Target: FMN reductase (NADH) NtaB, from unclassified Beijerinckiaceae; sequence: MTSPIAAAPFDPQAFKAVMRKIAGTVTVIATASATGLHGMTATAMCSVSAEPPMVLIVVNRSARTHLHIDTKKAFTVSILGEDQLDVANLFAGKDDHPFAQVAHRLLADGCPVIEGAAAHVHCMVESQLDAGTHTIFVGRVLDADASAALPLLYQDARYGRLAGD
Starting binder, a nanobody numbered sequentially from its first residue: EVQLVESGGGLVQAGGFLRLSCELRGSTVSDYFTAWFRQAPGKEREFVAGMDANGRALEFVKGRFTISRDNAKSTVYLQMSSLKPEDTAIYFCARLDWFGSLGDPSEYDYWGRGTQVTVSS

Predicted structure:
């Protein structure tokens, strides 16, 4: 058995500099449990497939919401509207009852959708994979809708909106 | 290199006022998301307020805590008013280079040592 080759550490600041270039939509990833509703502010959503409709989310295993998604095997992603920075702020904290402070509606399985969002998807978890400190949850879309609201963006340490030109 | 230095903590009576400062050394405050977290004894760190590179504030303790900054001094402030005993905690300044989840302390790249705030009844 040959010894494993020790890899030189890659500079994490170089990685972060690249990630800052990626514009993301600001979302609330949410789910439900026997004890209530749970959600977190995140940018880590990506499309996977149109047939069948599938997305993925990437959730830190240390987040409270991770446990509840993993247990329920269902989640929503509410893509926040550009005027919903206050909602992003609400779900960044550790408020015990954040859904008491924001207009929302419940879907058939009890998962919440944020009212006024630019769009949402409602998913069952079809598969999942641990990667580093995070879990990738691959969701099969059960329901989706979009509104006229434009999405809140985040790029290069800045909240913003897509420019008209 | 990058160092975040908090100051301004102390003992204050309920209903009082306090201003915390975080000096960002080796870093430009207008290039990064900077946040305040707090940690009460036996509790996890929780997001209190943040400011993006453009100076847009996110404030979790609405109506009582306000985040601001002074670019010339490379300093971010937390103005705390109407303080309550439950605000007692160590307050930390942190810099975020990129996020998948805003309120997750493990996503933050640099942390200060913290400053103690104690609110007496």
């Amino acid at each position: 058995m040959t010894s494993p080759i020790a890899a030189a550490p890659f500079d994490p600041q170089a990685f972060k500099a690249v990630m800052r270039k990626i514009a993301g939509t600001v979302t609330v990833i949410a789910t439900a449990s026997a004890t209530g509703l749970h959600g977190m502010t995140a940018t880590a959503m990506c499309s996977v497939s149109a047939e069948p409709p599938m997305v993925l989310i990437v959730v830190n295993r240390s987040a409270r919401t991770h446990l509840h998604i993993d247990t329920k095997k269902a989640f929503t992603v509410s893509i926040l509207g550009e005027d919903q920075l206050d909602v992003a702020n609400l779900f960044a904290g550790k408020d015990d009852h954040p859904f008491a402070q924001v207009a929302h509606r419940l879907l058939a399985d009890g998962c919440p959708v944020i009212e006024g969002a630019a769009a949402h998807v409602h998913c069952m978890v079809e598969s999942q994979l641990d990667a580093g400190t995070h879990t990738i949850f691959v969701g099969r879309v059960l329901d989706a809708d979009a509104s006229a609201a434009l999405p809140l963006l985040y790029q290069d340490a800045r909240y913003g909106r897509l420019a008209g030109d | 290199e990058v160092q975040l230095v908090e100051s301004g903590g102390g003992l204050v009576q309920a209903g009082g006022f306090l201003r915390l400062s975080c000096e960002l050394r080796g870093s430009t405050v207008s290039d990064y998301f900077t946040a305040w977290f707090r940690q009460a004894p036996g509790k996890e760190r929780e997001f209190v307020a943040g400011m993006d590179a453009n100076g847009r504030a996110l404030e979790f303790v609405k109506g009582r805590f306000t985040i601001s900054r002074d670019n010339a001094k490379s300093t971010v402030y937390l103005q705390m008013s109407s303080l309550k005993p439950e605000d007692t905690a160590i307050y930390f300044c942190a810099r975020l280079d990129w996020f998948g989840s805003l309120g997750d302390p493990s996503e933050y790249d640099y942390w200060g040592r913290g400053t103690q705030v104690t609110v007496s009844s």

Every structure here is modelled and every effect on binding is a computed estimate; none of it has been measured in a laboratory.

## Trial 1

In which direction do Ala53Gly in CDR2 and Gly103Glu in CDR3, made together in the starting design, push binding?

Prediction: Downward, and far. The starting design remains the running best. There, the binder's Ala53 shares a backbone-to-backbone hydrogen bond with the target's Ala157 and rests against Ala157 and Arg158, while Gly103 only grazes the target's Ala92. The variant cannot be placed reliably, so its new contacts are unknown and the drop stays unexplained.

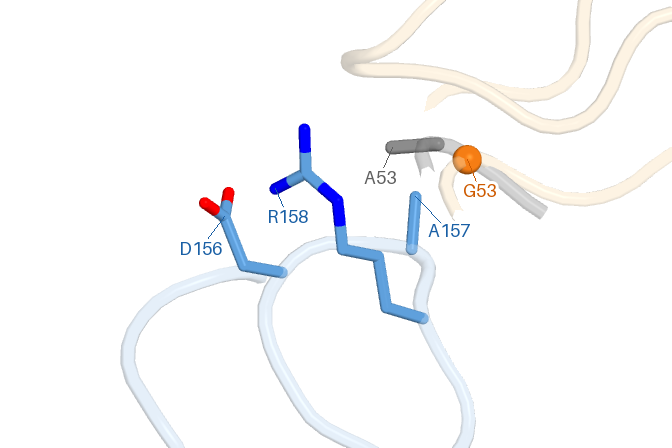
Ala53Gly, with the old side chain in gray, the new one in orange and target residues Asp156, Ala157 and Arg158 in blue. Dashes in these pictures mark polar contacts in a single prediction; only those that persist from model to model count as bonds in the text.

## Trial 2

Say we engineer Tyr32Ser (CDR1) and Asp104Asn (CDR3) into the running best. Gain, loss, or no real change in binding?

Prediction: Loss. The running best is unchanged. Its Tyr32 lies against the target's Arg20, and its Asp104 hydrogen-bonds to the target's Asn60. The variant has no dependable modelled position, so neither replacement can be followed. One plausible reason is that small serine gives up the aromatic surface beside Arg20.

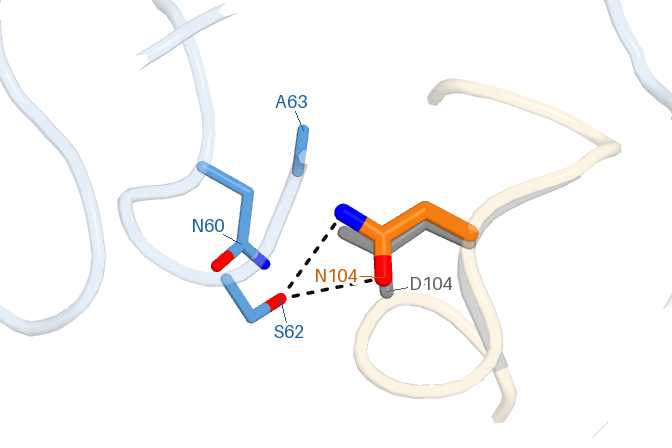
Asp104Asn, with target residues Asn60, Ser62 and Ala63.

## Trial 3

In terms of binding, is the variant with Asp97Tyr and Leu102Val, both in CDR3, an improvement or a regression over the running best?

Prediction: A regression, so neither change is kept. Before, the binder's Asp97 sits against the target's Lys16 and Leu102 against the target's Ala92. Contacts after the changes cannot be read with confidence. Tyrosine probably suits the first spot less because it removes a negative charge beside a positive lysine.

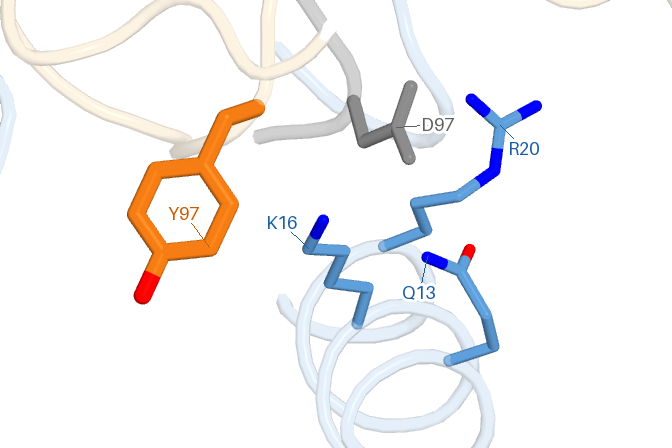
Asp97Tyr, with target residues Gln13, Lys16 and Arg20.

## Trial 4

What's the likely effect of Asn54Thr in CDR2 together with Tyr110Ser in CDR3?

Prediction: Likely a loss in binding, and the running best stands. Its Asn54 hydrogen-bonds to the target's Arg158 and lies against it; its Tyr110 does the same with the target's Gln13. The model gives no trustworthy view of the replacements. Serine may simply be too small to fill tyrosine's place.

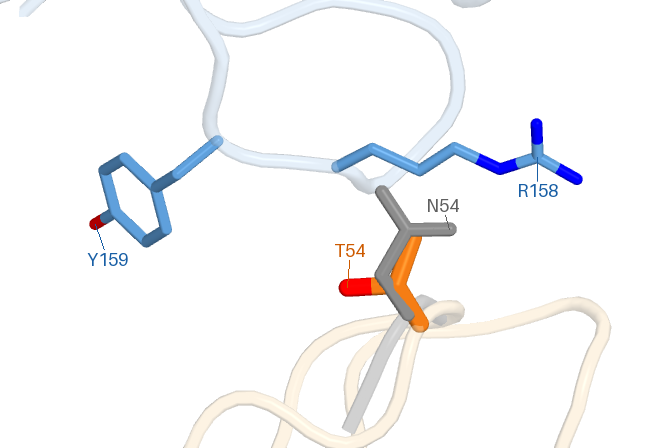
Asn54Thr, with target residues Arg158 and Tyr159.

## Trial 5

Do Ala53Gly (CDR2) and Gly100Met (CDR3) make the binder–target association less stable?

Prediction: No, association becomes more stable, and both changes enter the running best. Gly53 keeps the backbone bond to the target's Ala157 but loses the side-chain packing. Met100 keeps its backbone bond to Thr43 and newly reaches Ala44, Val58 and His134. Elsewhere, the binder's Asp31 gains a salt bridge with Arg158, while Trp98 leaves Lys16. Methionine's larger hydrophobic side chain probably helps, though the pair was not separated.

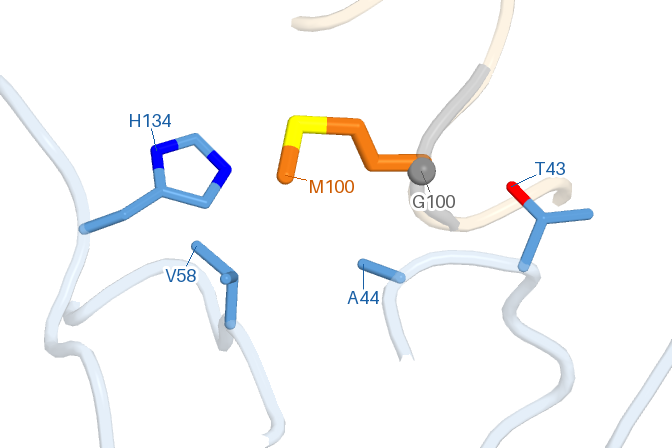
Gly100Met, with target residues Thr43, Ala44, Val58 and His134.

## Trial 6

Do Asp52Trp and Glu59Asn, both in CDR2, reduce binding to the target?

Prediction: Yes, they reduce it, and the running best is kept. Asp52 touches the target's Arg158 and Tyr159, and its side chain hydrogen-bonds to Tyr159's backbone. Trp52 spreads over Leu85, Tyr154, Arg158 and Tyr159 but lacks that bond. Asn59 loses Glu59's backbone bond to Asn89, and the binder's Glu44 loses its salt bridge with Lys94. The added bulk seemingly does not repay the lost polar contacts.

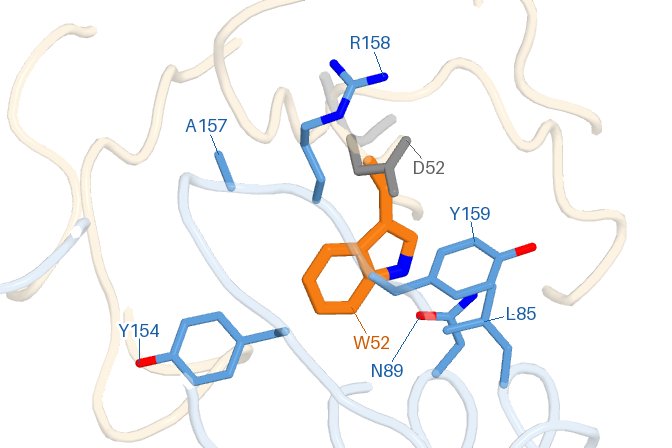
Asp52Trp, with target residues Leu85, Asn89, Tyr154, Ala157, Arg158 and Tyr159.

## Trial 7

In which direction do Arg56Asn (CDR2) and Gly103Asp (CDR3) push binding?

Prediction: Downward, by a wide margin; the running best does not move. Arg56 lies along the target's Leu85 and Tyr159, whereas Asn56 keeps only Leu85, plausibly because it is shorter. Asp103 packs against Ala92, which Gly103 hardly met. The binder's Ser101 also loses its hydrogen bond to Thr41's backbone, while Asn54 gains one to Tyr159's.

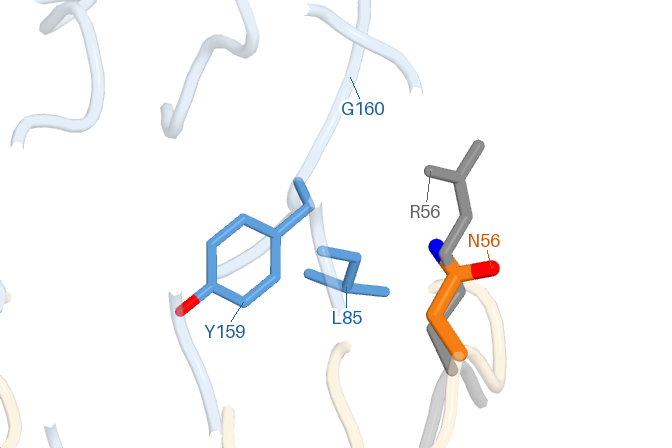
Arg56Asn, with target residues Leu85, Tyr159 and Gly160.

## Trial 8

Say we engineer Leu102Gln and Asp109Ser into CDR3. Gain, loss, or no real change in binding?

Prediction: Loss, and a large one, so both are dropped. Leu102 has a backbone bond with the target's Thr41 and packs against Ala92; Gln102 turns to Tyr159 instead. Asp109 forms a salt bridge with Lys16, which Ser109 replaces with a hydrogen bond, since serine carries no charge. The binder's Asp31 also loses its salt bridge with Arg158, and Met100 its contact with His134.

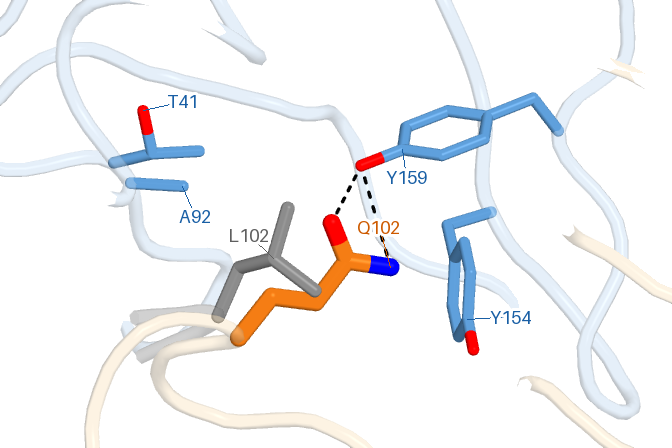
Leu102Gln, with target residues Thr41, Ala92, Tyr154 and Tyr159.

## Trial 9

In terms of binding, is the variant with Ser30Asp (CDR1) and Ser101Asn (CDR3) an improvement or a regression over the running best?

Prediction: An improvement, and both changes are carried forward. Residue 30 keeps the same backbone bond to the target's Arg158. Ser101 hydrogen-bonds to Thr41's backbone; Asn101 instead bonds to the backbones of Val58 and Asn60 and to His134, and packs on Met40. Asparagine's larger polar side chain may explain part of the gain, but Ser30Asp was never tested alone.

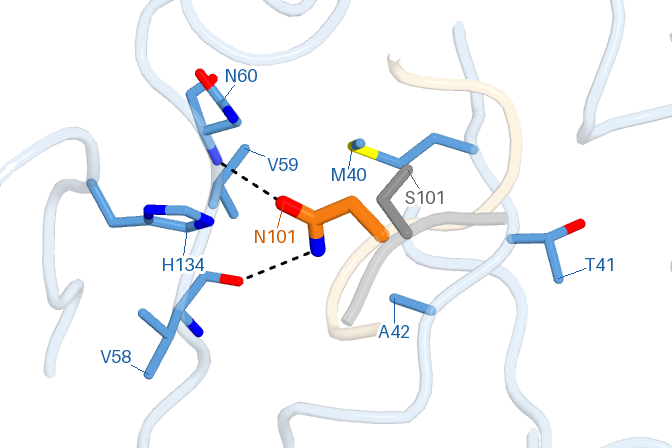
Ser101Asn, with target residues Met40, Thr41, Ala42, Val58, Val59, Asn60 and His134.

## Trial 10

What's the likely effect of Phe33Leu (CDR1) with Gly103Glu (CDR3)?

Prediction: Likely a large loss in binding; the running best holds its place. Leu33 makes the same light contact as Phe33 with the target's Tyr154, Ala157 and Tyr159. Glu103 gains packing on Met40 and Ala92, while the binder's Asp104 loses a hydrogen bond to Ser62. These contacts do not account for so large a fall.

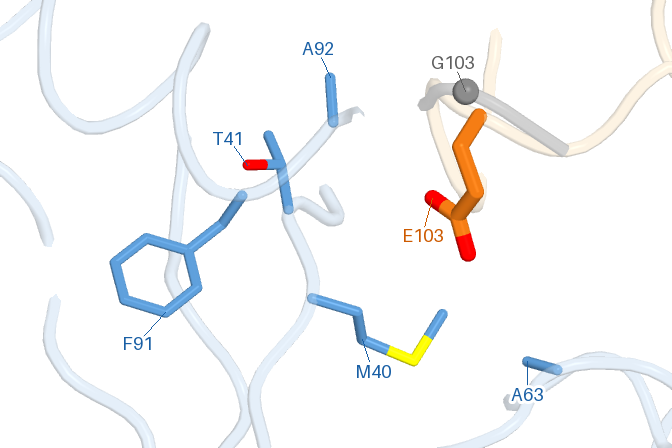
Gly103Glu, with target residues Met40, Thr41, Ala63, Phe91 and Ala92.

## Trial 11

Do Arg56Asn (CDR2) and Gly103Glu (CDR3) make the binder–target association less stable?

Prediction: Yes, association becomes less stable, and neither change is adopted. Asn56 again keeps the target's Leu85 but not Tyr159, as expected of a shorter side chain. Glu103 gains a backbone bond with Ala92 and packs on Ala92 and Gly93. Against that, the binder's Glu46 loses Lys94, Leu58 loses Leu85, and Glu59 loses its backbone bond to Asn89.

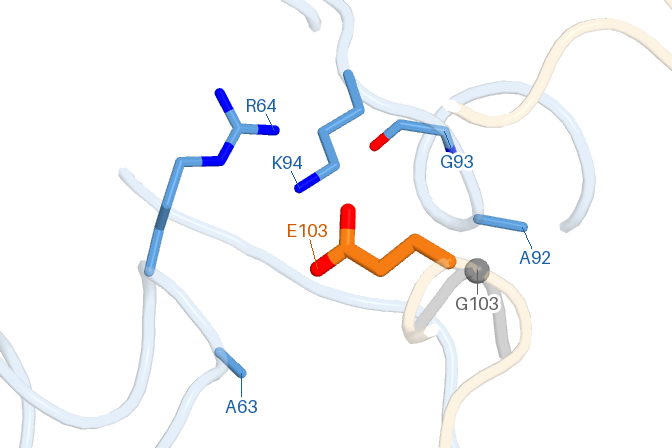
Gly103Glu, with target residues Ala63, Arg64, Ala92, Gly93 and Lys94.

## Trial 12

Do Tyr32Arg (CDR1) and Leu102Tyr (CDR3) reduce binding to the target?

Prediction: Yes, they reduce it sharply, leaving the running best as it was. Tyr32 lies against the target's Arg20; Leu102 pairs with Thr41 through the backbone and packs on Thr41 and Ala92. The variant's own arrangement is too uncertain to describe. Arginine likely fits poorly, replacing an aromatic ring with a positive charge near another one.

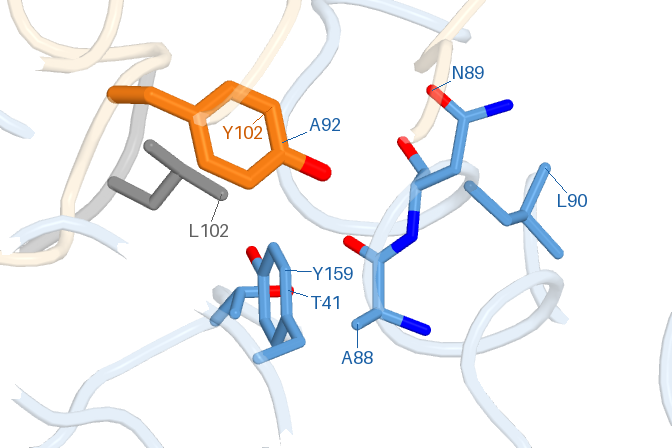
Leu102Tyr, laid onto the earlier design's pose, with target residues Thr41, Ala88, Asn89, Leu90, Ala92 and Tyr159.

## Trial 13

In which direction do Asp31Glu (CDR1) and Trp98Arg (CDR3) push binding?

Prediction: Downward, so the running best stays. Glu31 keeps the backbone bond to the target's Arg20 but loses Asp31's salt bridge with Arg158. Arg98 still touches Met19 but no longer Phe15, where a charged side chain is probably less at home than aromatic tryptophan. Asp97 also loses its backbone bond to Arg20, and Asn101 its bond to Val58's backbone.

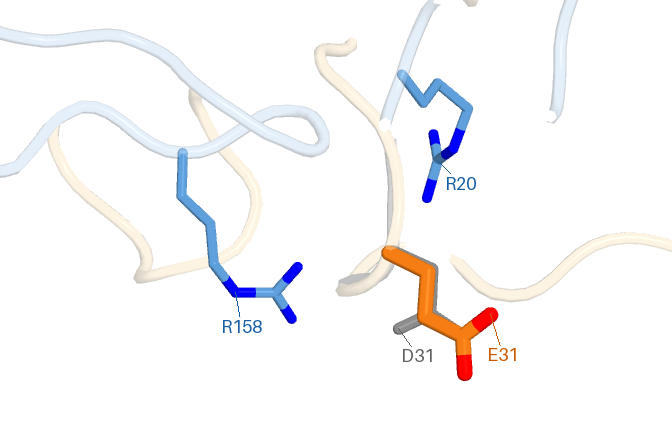
Asp31Glu, with target residues Arg20 and Arg158.

## Trial 14

Say we engineer Asp97Phe and Asp109Gln into CDR3. Gain, loss, or no real change in binding?

Prediction: Loss, and a heavy one; both changes are set aside. Phe97 packs on the target's Lys16 and Arg20 but loses Asp97's backbone bond to Arg20. Gln109 still rests on Lys16 without Asp109's salt bridge. The likely reason is that two negative charges vanish beside a positive lysine. The binder's Asp31 and Tyr32 also lose their contacts with Arg158 and Arg20, respectively.

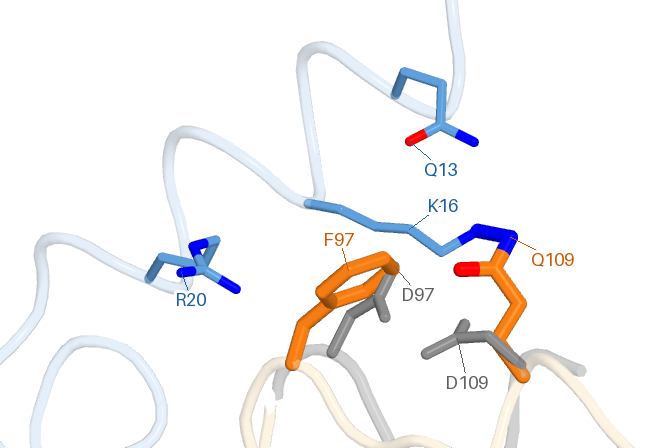
Asp97Phe and Asp109Gln, with target residues Gln13, Lys16 and Arg20.

## Trial 15

In terms of binding, is the variant with Asp52Tyr (CDR2) and Asn101His (CDR3) an improvement or a regression over the running best?

Prediction: A regression, and a large one, so the running best is retained. It has Asp52 bonded to the backbone of the target's Tyr159 and touching Arg158, and Asn101 bonded to His134 and the backbones of Val58 and Asn60. What replaces these contacts cannot be modelled confidently. Losing Asp52's negative charge near Arg158 may contribute.

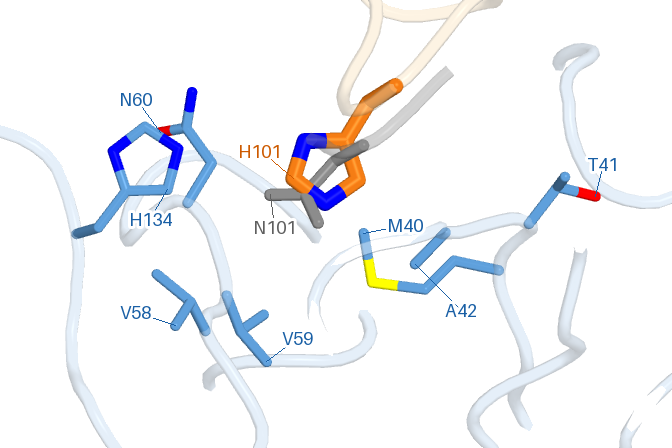
Asn101His, with target residues Met40, Thr41, Ala42, Val58, Val59, Asn60 and His134.

## Trial 16

What's the likely effect of Gly103Glu with Ser106Asp, both in CDR3?

Prediction: Likely a gain in binding, and both changes join the running best. Glu103 packs against the target's Ala63, whereas Gly103 barely met Ala92. Asp106 makes no steady contact, giving up Ser106's hydrogen bond to Asn60. The binder's Phe33 gains Tyr159, Phe47 gains Asn89 and Asn101 gains Val59, but Glu46, Leu58 and Glu59 each lose a contact. This mixed exchange does not clearly explain the gain.

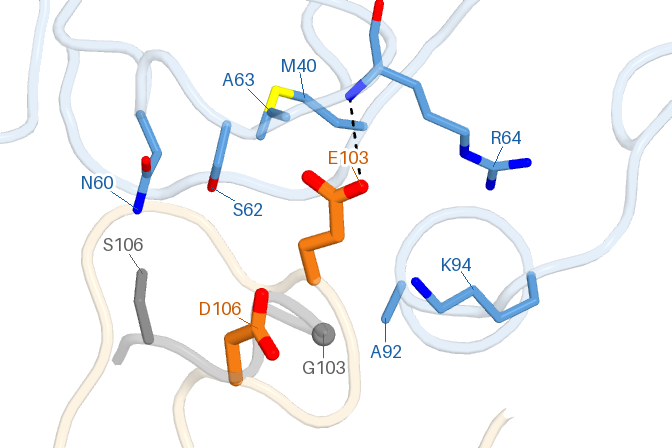
Gly103Glu and Ser106Asp, with target residues Met40, Asn60, Ser62, Ala63, Arg64, Ala92 and Lys94.

## The overall best

Which design finishes ahead?

Prediction: The trial 16 design, expected to bind far better than the start, with moderate confidence in its modelled interface. It carries Ser30Asp, Ala53Gly, Gly100Met, Ser101Asn, Gly103Glu and Ser106Asp.

Final binder: EVQLVESGGGLVQAGGFLRLSCELRGSTVDDYFTAWFRQAPGKEREFVAGMDGNGRALEFVKGRFTISRDNAKSTVYLQMSSLKPEDTAIYFCARLDWFMNLEDPDEYDYWGRGTQVTVSS

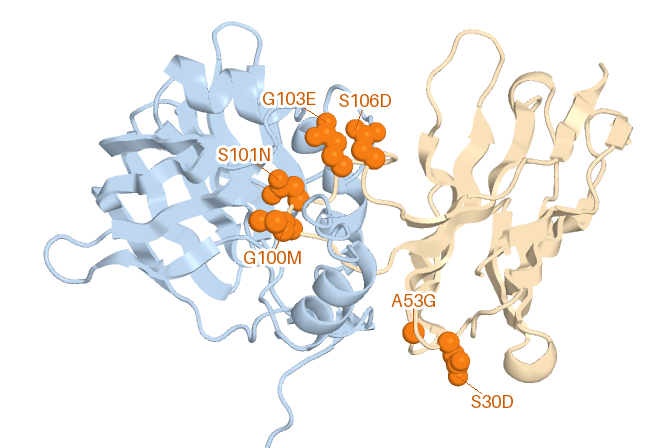
The whole final complex, with the target in pale blue, the binder in pale orange and the side chains that differ from the start as orange spheres.

## What this target wants

Which positions carry the interface, and what does each need?

Prediction: The predictions favor negative charge facing the target's basic residues: Asp97 and Asp109 near Lys16, Asp31 and Asp52 near Arg158. Every replacement tried at these four positions accompanies a loss, even when it adds bulk. They also favor aromatic Tyr32 beside Arg20 and Trp98 over Phe15 and Met19.

In the middle of CDR3, a long hydrophobic side chain at 100 and asparagine at 101 look favorable, the latter through polar contacts with His134 and nearby backbone. Leucine at 102 is best left alone: valine, glutamine and tyrosine all appear in losing pairs. In CDR2, keep Arg56, whose contact with Tyr159 asparagine fails to hold in both attempts, and keep Asn54 by Arg158. Glycine at 53 is acceptable in the right company.

Glu103 calls for caution. It appears in three losing pairs and succeeds only alongside Ser106Asp, so its value seems to depend on its partners. Since all these changes were made in pairs, each lesson about a single position remains tentative.